The binder covers a surface made up of one face of a helix, a neighbouring strand and several loops, including a stretch near the C-terminus. This surface belongs to 2-amino-4-hydroxy-6-hydroxymethyldihydropteridine pyrophosphokinase from Lichenicoccus roseus, and the binder is a nanobody. All structures and outcomes described here are computed predictions, and none comes from an assay.

Target sequence: MLILVAVGANLPGPWGDRPITTCLRAVQEVASLPGLRLQAVSAWYGSAAMPPSGQPDYVNGVIRLQGTAQVEPAWLLSALHRIEAAAGRVRSVANAARSLDLDLLAVGDVIRPAGVEPGSGPVLPHPRLAERSFVLQPLRDVCPDWVDPRDGRTVEALIAAVEAAPGPHGCGAASQPLLWNIPQR

Starting nanobody: DVQLVESGGGSVQAGGSLRLSCAASGRTSDILRMAWFRQAPGKEREFVVAILTFNGSTSYADSVKGRFTISVDNAKDTVYLQMNSLKPEDTAVYYCAAGSTNSTRPEYFDYWGLGTQVTVSS

In silico complex, binder last:
């Protein structure tokens, strides 16, 4: 069963002083959850020009996993929230608690509407996936043939739509993969 | 911030064995996987094998399956490449690489060693 998770970080945290270190540890934590097997990790995308010291303000990626039939969406969302809490609770500097974001993007072809009760489970696919270039571009890296089960749009069509009409805060603006500036020989 | 040092290269006759090592130092928390690439004279650098260091999951190029084995010692931040049943076409410079994705494309590897020569004579 296909599972897609968005990973993002922008602040130092208990797992490292750089957002990329937090993201990589999060990949390991998610990949170690029962019933999951890591299949792919996207390139890592930045939201701002890197300063000369080489650290971006935001780092985003998407991971692709294979889940067993026993992986329940509600359980998985709760597990992701526990991983976020572990990454965000060690340092409490006025809302620095958001040092890691894990968003459950998709579980196979499952479509789940918003529930009104606590524990009703995740909305699937993620409700803002189609609005976010920083999700859609790394999603294409790991699942270029992905089709939104809600309306049949391909990932390429979603990217084109977002880039044609970006939102007011640059949520739809194109981003570039982070290629660490180390010469290849 | 990450340095990779290969060792174990040398000359061997066809059918022989060699064991390569790659020691990582520095910010090794920035590494999700380690890999070996090789480049023969006049050819493009090619993927040989990779390992996800945290769980030991491996990926092999078809040309080396069954002959080469990668392993990791996380206490030493070192990967090993055991190369058996060597053929003259395995002659190349072998490069250790490390990166933050699980792509086999060389542009997604952030850190590279200087390489170690392997020569297999017929």
């Amino acid at each position: 069963m296909l599972i897609l998770v968005a990973v993002g970080a922008n602040l130092p945290g208990p797992w490292g002083d750089r957002p990329i270190t937090t993201c990589l540890r999060a990949v390991q934590e998610v990949a170690s959850l029962p019933g999951l097997r890591l299949q792919a990790v996207s390139a890592w995308y930045g939201s701002a020009a890197m300063p000369p010291s080489g650290q971006p303000d935001y780092v985003n990626g998407v991971i692709r996993l294979q889940g067993t039939a026993q992986v329940e969406p509600a359980w998985l969302l709760s597990a992701l929230h526990r991983i976020e809490a572990a990454a965000g609770r060690v340092r409490s500097v006025a809302n620095a608690a958001r040092s890691l974001d894990l968003d459950l993007l998709a579980v196979g072809d499952v479509i789940r509407p918003a529930g009104v009760e606590p524990g009703s489970g995740p909305v699937l696919p993620h409700p803002r996936l189609a609005e976010r270039s920083f999700v859609l571009q790394p999603l294409r890296d790991v699942c270029p043939d992905w089709v939104d089960p809600r309306d049949g749009r391909t990932v390429e069509a979603l990217i084109a739509a977002v880039e044609a009409a970006p939102g007011p805060h640059g949520c739809g603006a194109a981003s570039q993969p982070l290629l660490w500036n180390i010469p290849q020989r | 911030d990450v340095q990779l040092v290969e060792s174990g290269g040398g000359s061997v006759q066809a059918g022989g064995s060699l064991r390569l090592s790659c020691a990582a130092s520095g910010r090794t928390s920035d590494i999700l996987r380690m890999a070996w690439f090789r480049q023969a004279p006049g050819k493009e650098r090619e993927f040989v094998v990779a390992i996800l260091t945290f769980n030991g999951s491996t990926s092999y190029a078809d040309s080396v399956k069954g002959r080469f084995t990668i392993s990791v010692d996380n206490a030493k931040d070192t990967v090993y490449l055991q190369m058996n049943s060597l053929k003259p076409e395995d002659t190349a410079v072998y490069y250790c690489a490390a990166g933050s994705t699980n792509s086999t494309r060389p542009e997604y590897f952030d850190y590279w060693g200087l390489g170690t020569q392997v020569t297999v004579s017929s």

Residues are numbered sequentially along each chain, without an antibody numbering scheme. Each variant swaps residues of the binder and is compared with the template, the best design up to that point.

## D30E+T101V

In CDR1, Asp30 forms a salt bridge with target Arg18 and a hydrogen bond to target Thr21. In CDR3, Thr101 grazes the target from Val41 to Trp44. Swapping both leaves the modelled interface about as good as before, and the template stays.

Glu30 keeps the salt bridge and trades the hydrogen bond for contact with target Ile20, while Val101 rests on target Ala43. The pose shifts, costing binder Asn102 a hydrogen bond and binder Tyr108 its packing, so gains and losses may cancel.

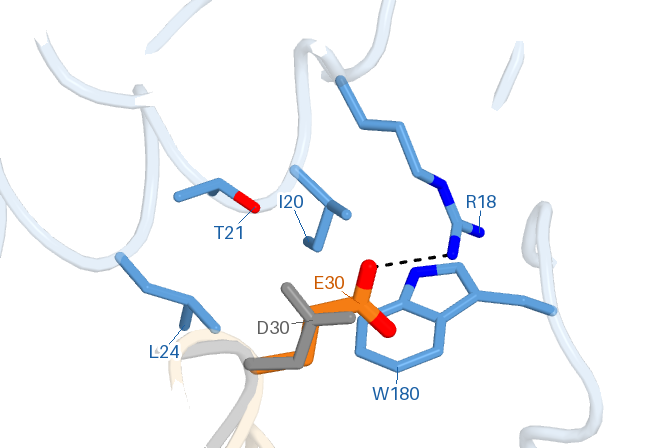
D30E beside target Arg18, Ile20 and Thr21, with the old side chain gray, the new one orange and the target's residues blue. These views use one predicted model apiece and draw its polar contacts as dashes; the text follows the consensus of the predictions, so the two can differ.

## L32I+Y108R

Leu32 of CDR1 lies against target Val41, and Tyr108 of CDR3 against target Ala43. The pair of swaps is predicted to destabilize the complex. No reliable pose emerges, so neither the altered branching nor the added charge can be singled out.

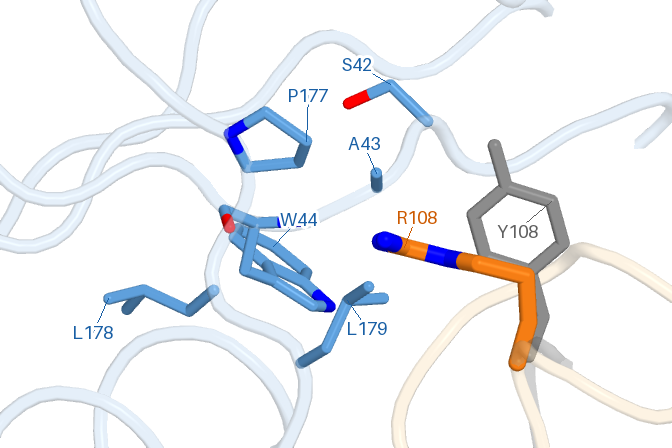
Y108R, overlaid on the template's pose, near target Ser42, Ala43 and Trp44.

## N102L

Asn102 of CDR3 hydrogen-bonds to the backbone of target Gln39 and Val41 and touches target Ala40. With leucine here the modelled interface improves greatly, and the variant becomes the template.

Leu102 packs against Leu38, Ala40 and Val41 of the target strand, although binder Tyr108 loses its contact with target Ala43. Covering this nonpolar patch is probably worth more than the amide's hydrogen bonds, which water can also supply.

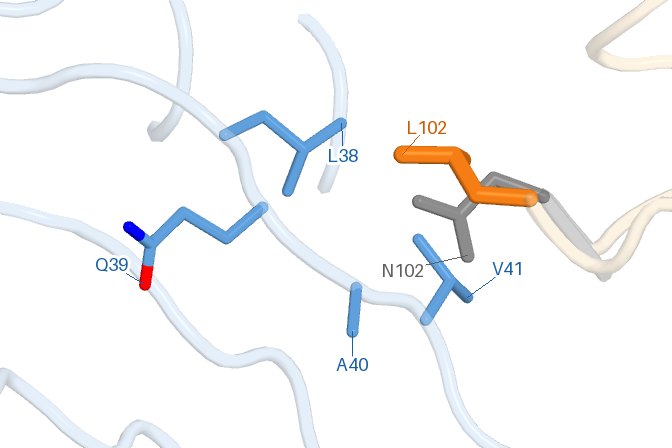
N102L against target Leu38, Gln39, Ala40 and Val41.

## L102G

This swap removes the side chain covering target Leu38, Ala40 and Val41. It is computed to be highly unfavorable, and the binder has no dependable pose. Glycine presumably leaves the patch bare and makes the loop more flexible.

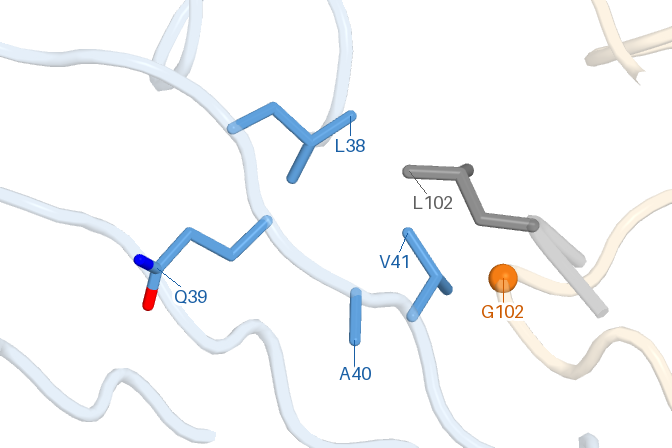
L102G beside the target strand from Leu38 to Val41.

## T101I

Thr101 makes only glancing contact with target Val41, Ser42 and Ala43. Isoleucine is predicted to destabilize the complex severely, leaving the pose uncertain. Valine, close to threonine in size, was tolerated alongside D30E on the starting design, so the extra bulk may be the problem.

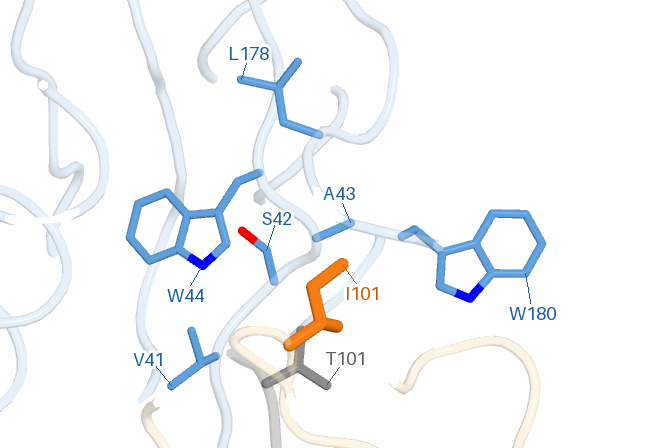
T101I, overlaid on the template's pose, near target Val41 to Trp44.

## L102H

Histidine replaces the leucine resting on target Leu38, Ala40 and Val41. The modelled interface deteriorates. His102 spans the same patch, adds target Gln39 and hydrogen-bonds to the backbone of target Val41, while neighbouring binder contacts rearrange. As with asparagine, polar bonding appears to be a poor substitute for leucine's nonpolar fit.

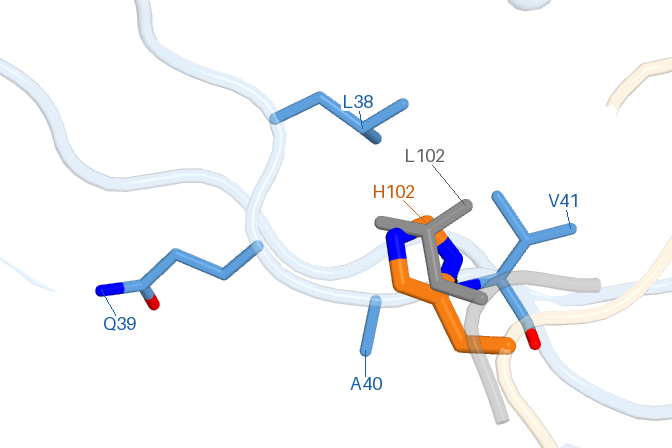
L102H alongside target Leu38, Gln39, Ala40 and Val41.

## S29P+L32F

In CDR1, Ser29 brushes target Thr21 and Leu24, and Leu32 now sits on target Val27. Together the swaps are computed to be strongly unfavorable, and no trustworthy pose is found. Proline could distort the loop or phenylalanine could crowd the helix, but the variant does not separate these possibilities.

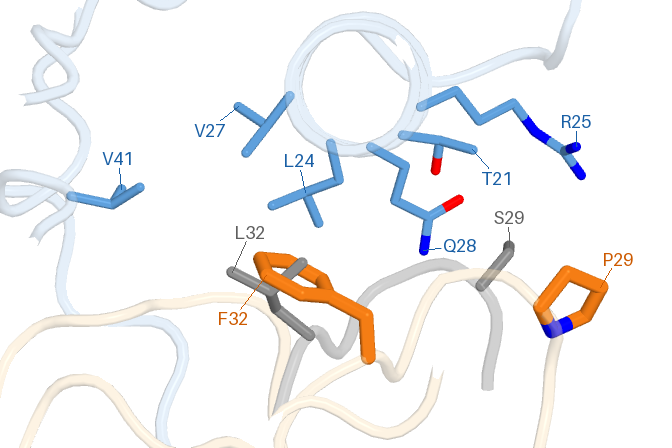
S29P and L32F near target Thr21, Leu24, Val27 and Gln28.

## S29N+I31M

Ser29 and Ile31 both lightly touch target Leu24, and Ser29 also skims target Thr21. The modelled interface deteriorates sharply, with no well-defined pose. Such slight contacts do not explain the loss, though either residue may help shape CDR1.

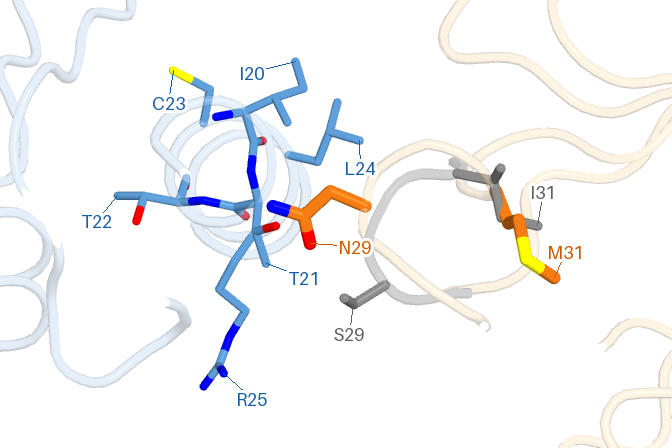
S29N and I31M, overlaid on the template's pose, by target Ile20 to Arg25.

## R27S+D30A

Arg27 of CDR1 lies against target Arg18 despite their like charges, while Asp30 bonds to target Arg18 and Thr21. Shortening both is predicted to destabilize the complex greatly. Ser27 makes no lasting contact, and Ala30 only grazes target Arg18 and Leu24. Any relief of repulsion seems outweighed by the lost bonds and packing, though each swap's share is unknown.

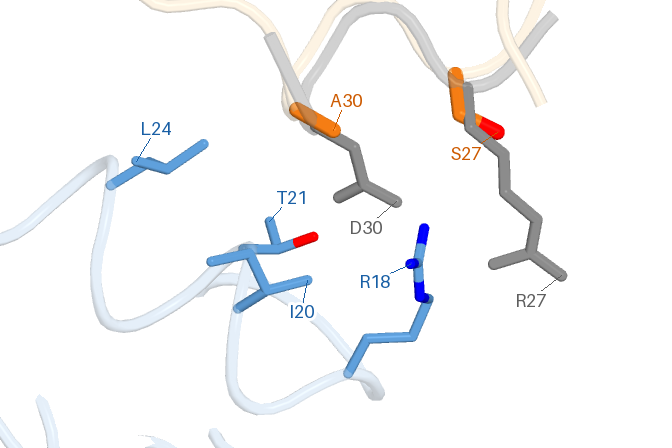
R27S and D30A near target Arg18, Ile20, Thr21 and Leu24.

## D110A

Asp110 of CDR3 rests against target Trp180. Alanine is computed to be favorable and is carried into the template. Ala110 has no persistent contact with the target, so the benefit probably comes from what is removed: a carboxylate is costly to shield from water beside an aromatic ring.

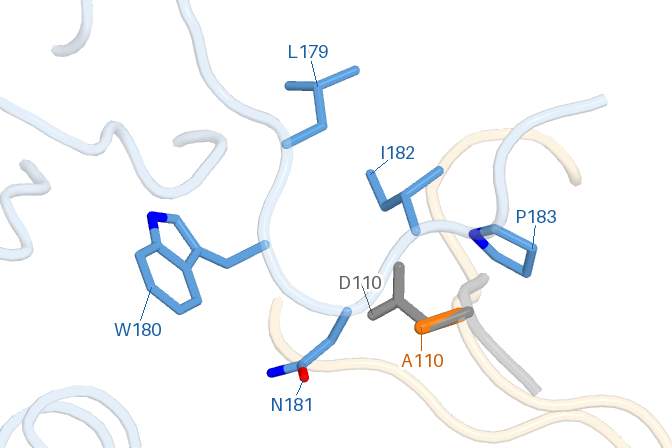
D110A near target Leu179, Trp180 and Ile182.

## R27Y+L102F

In this template, Arg27 forms a salt bridge with target Asp17 and leans on target Arg18, while Leu102 covers target Leu38 to Val41. With aromatic residues at both positions, the modelled interface deteriorates.

Tyr27 gives up the salt bridge and only skims the target. Phe102 retains the patch and adds a backbone hydrogen bond with target Val41, while binder Leu32 moves from target Val27 to Val41. Either the lost charge pair or the bulkier ring could be responsible.

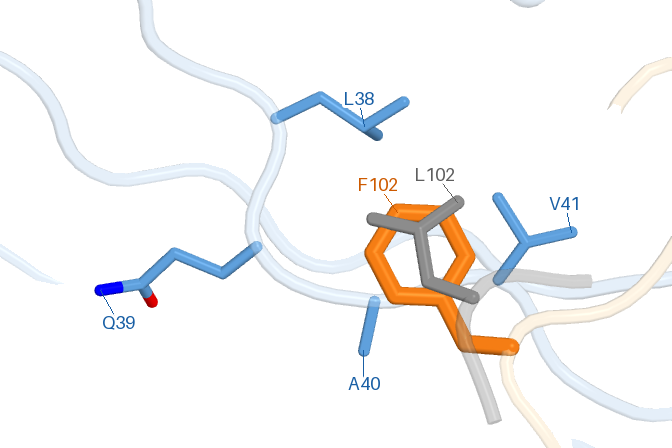
L102F against target Leu38, Gln39, Ala40 and Val41.

## L32I+E107S

Leu32 contacts target Val27, and Glu107 of CDR3 just reaches target Ile182. This variant is computed to be very unfavorable. Ile32 packs on target Leu24 instead, and Ser107 remains marginal. In the binder's framework, Trp112 meets target Arg185 and Arg45 approaches that same positive charge. Every variant replacing Leu32 has lost ground, which suggests that its shape matters, but each also carries a second swap.

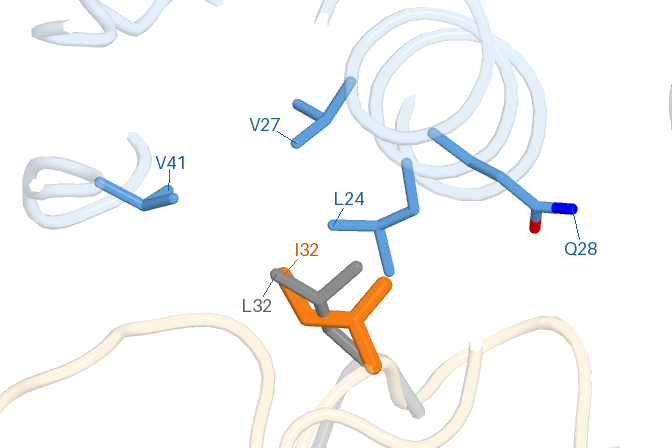
L32I among target Leu24, Val27, Gln28 and Val41.

## D30T

Here the aspartate bonded to target Arg18 and Thr21 is swapped on its own. A large destabilization of the complex is predicted, and the pose cannot be assigned with confidence. Threonine can hydrogen-bond but cannot form a salt bridge. Since the variant with glutamate held level, the negative charge is probably what counts.

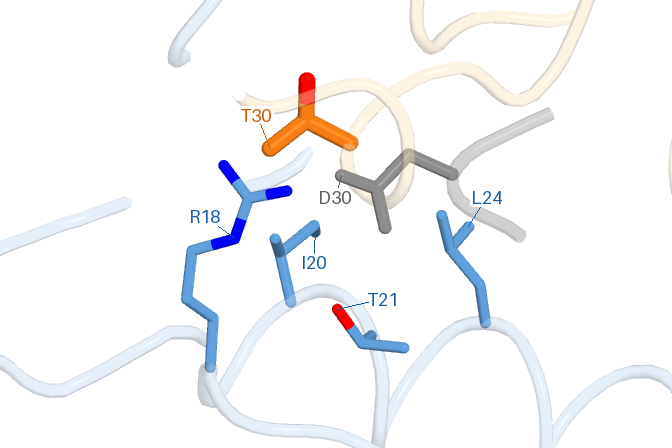
D30T near target Arg18, Ile20, Thr21 and Leu24.

## L102I

The leucine covering target Leu38 to Val41 gives way to its isomer. The swap is computed to be unfavorable. Ile102 still touches target Leu38, Ala40 and Val41 and gains a backbone hydrogen bond with the last, but no longer packs on target Gln39. Hydrophobicity alone seems insufficient, and branching next to the backbone may fit this site less well.

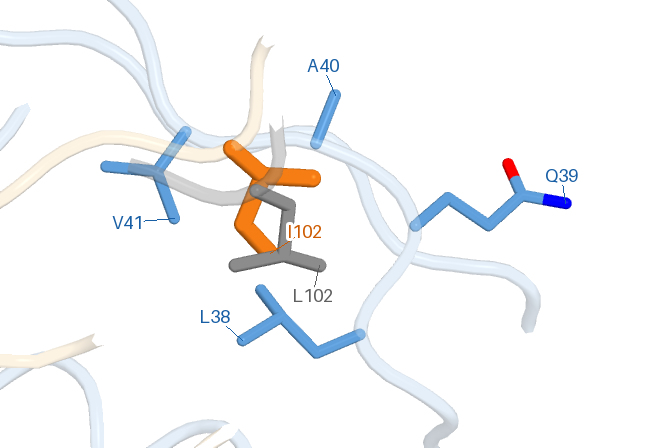
L102I beside the target strand from Leu38 to Val41.

## S100M+Y111G

In CDR3, Ser100 touches target Leu24 and makes a backbone hydrogen bond to target Trp44, whereas Tyr111 has no stable contact. The swaps are predicted to stabilize the complex, and both enter the template.

Met100 preserves serine's interactions and extends to target Ile20 and Trp180. Gly111 stays clear of the target, and binder Arg45 comes close to target Arg185. A flexible nonpolar chain filling a hydrophobic recess is a plausible explanation, but an effect of glycine on the loop cannot be excluded.

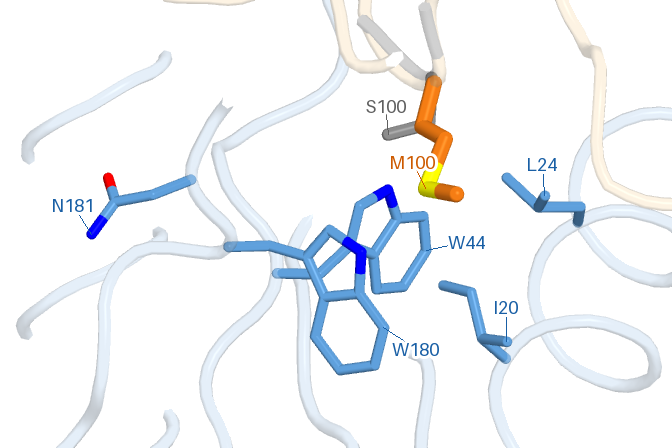
S100M among target Ile20, Leu24, Trp44 and Trp180.

## I31Y

Ile31 sits at the edge of the interface, just touching target Leu24. Tyrosine is computed to be roughly neutral and is not adopted. Tyr31 only brushes target Leu24 and Gln28, which may explain why its bulk is tolerated. Small adjustments elsewhere, including a hydrogen bond from binder Arg27 to target Thr21, bring no net gain.

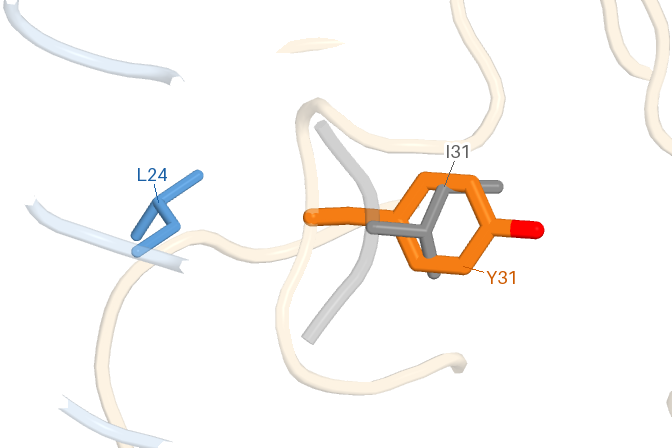
I31Y next to target Leu24.

## D30I

A nonpolar side chain replaces the aspartate paired with target Arg18 and Thr21. The modelled interface deteriorates. Ile30 loses both bonds and packs on target Trp180, and binder Tyr108 reaches target Leu179, but binder Arg27 loses its salt bridge to target Asp17. The new packing apparently makes up for only part of the lost polar network.

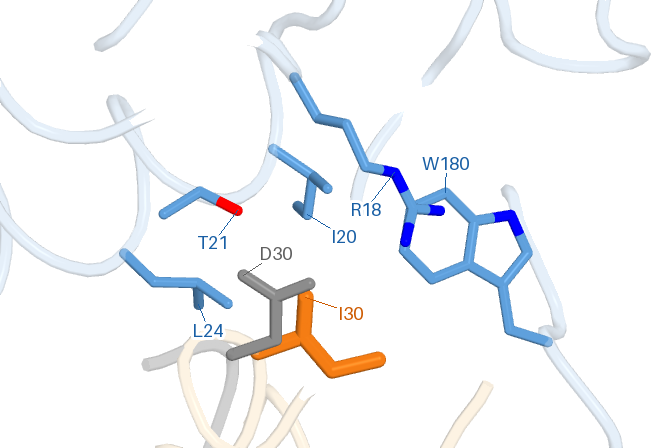
D30I near target Arg18, Thr21 and Trp180.

## The resulting design

The best design overall carries S100M+N102L+D110A+Y111G, all in CDR3. Its modelled interface is greatly improved over the start and is predicted with confidence.

Final nanobody: DVQLVESGGGSVQAGGSLRLSCAASGRTSDILRMAWFRQAPGKEREFVVAILTFNGSTSYADSVKGRFTISVDNAKDTVYLQMNSLKPEDTAVYYCAAGMTLSTRPEYFAGWGLGTQVTVSS

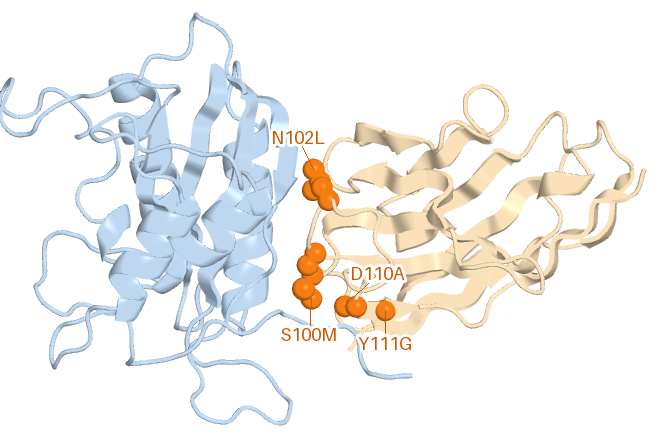
The whole final complex, with the target pale blue, the binder pale orange and the side chains that differ from the start as orange spheres.

## What the predictions favor

The predictions favor nonpolar packing from CDR3 and charge pairing from CDR1. Binder position 102 is best served by leucine on target Leu38 to Val41, ahead of the polar, smaller or differently branched residues tried. Position 30 calls for an acidic side chain facing target Arg18. Methionine at 100, supported only together with Gly111, reaches target Ile20, Leu24 and Trp180, and alanine is preferred to aspartate at 110, beside that tryptophan.

Binder Arg27, paired with target Asp17, and binder Leu32, on target Val27, seem worth keeping, although neither is swapped alone. Binder Phe54 in CDR2 packs on target Gln28 and Ala31 but is untested, and position 31 tolerates tyrosine. The changes to avoid are losing the charge at 30, replacing leucine at 102 and enlarging position 101 to isoleucine, with caution also warranted at Ser29. Extra contacts or hydrogen bonds do not by themselves improve predicted binding to this surface.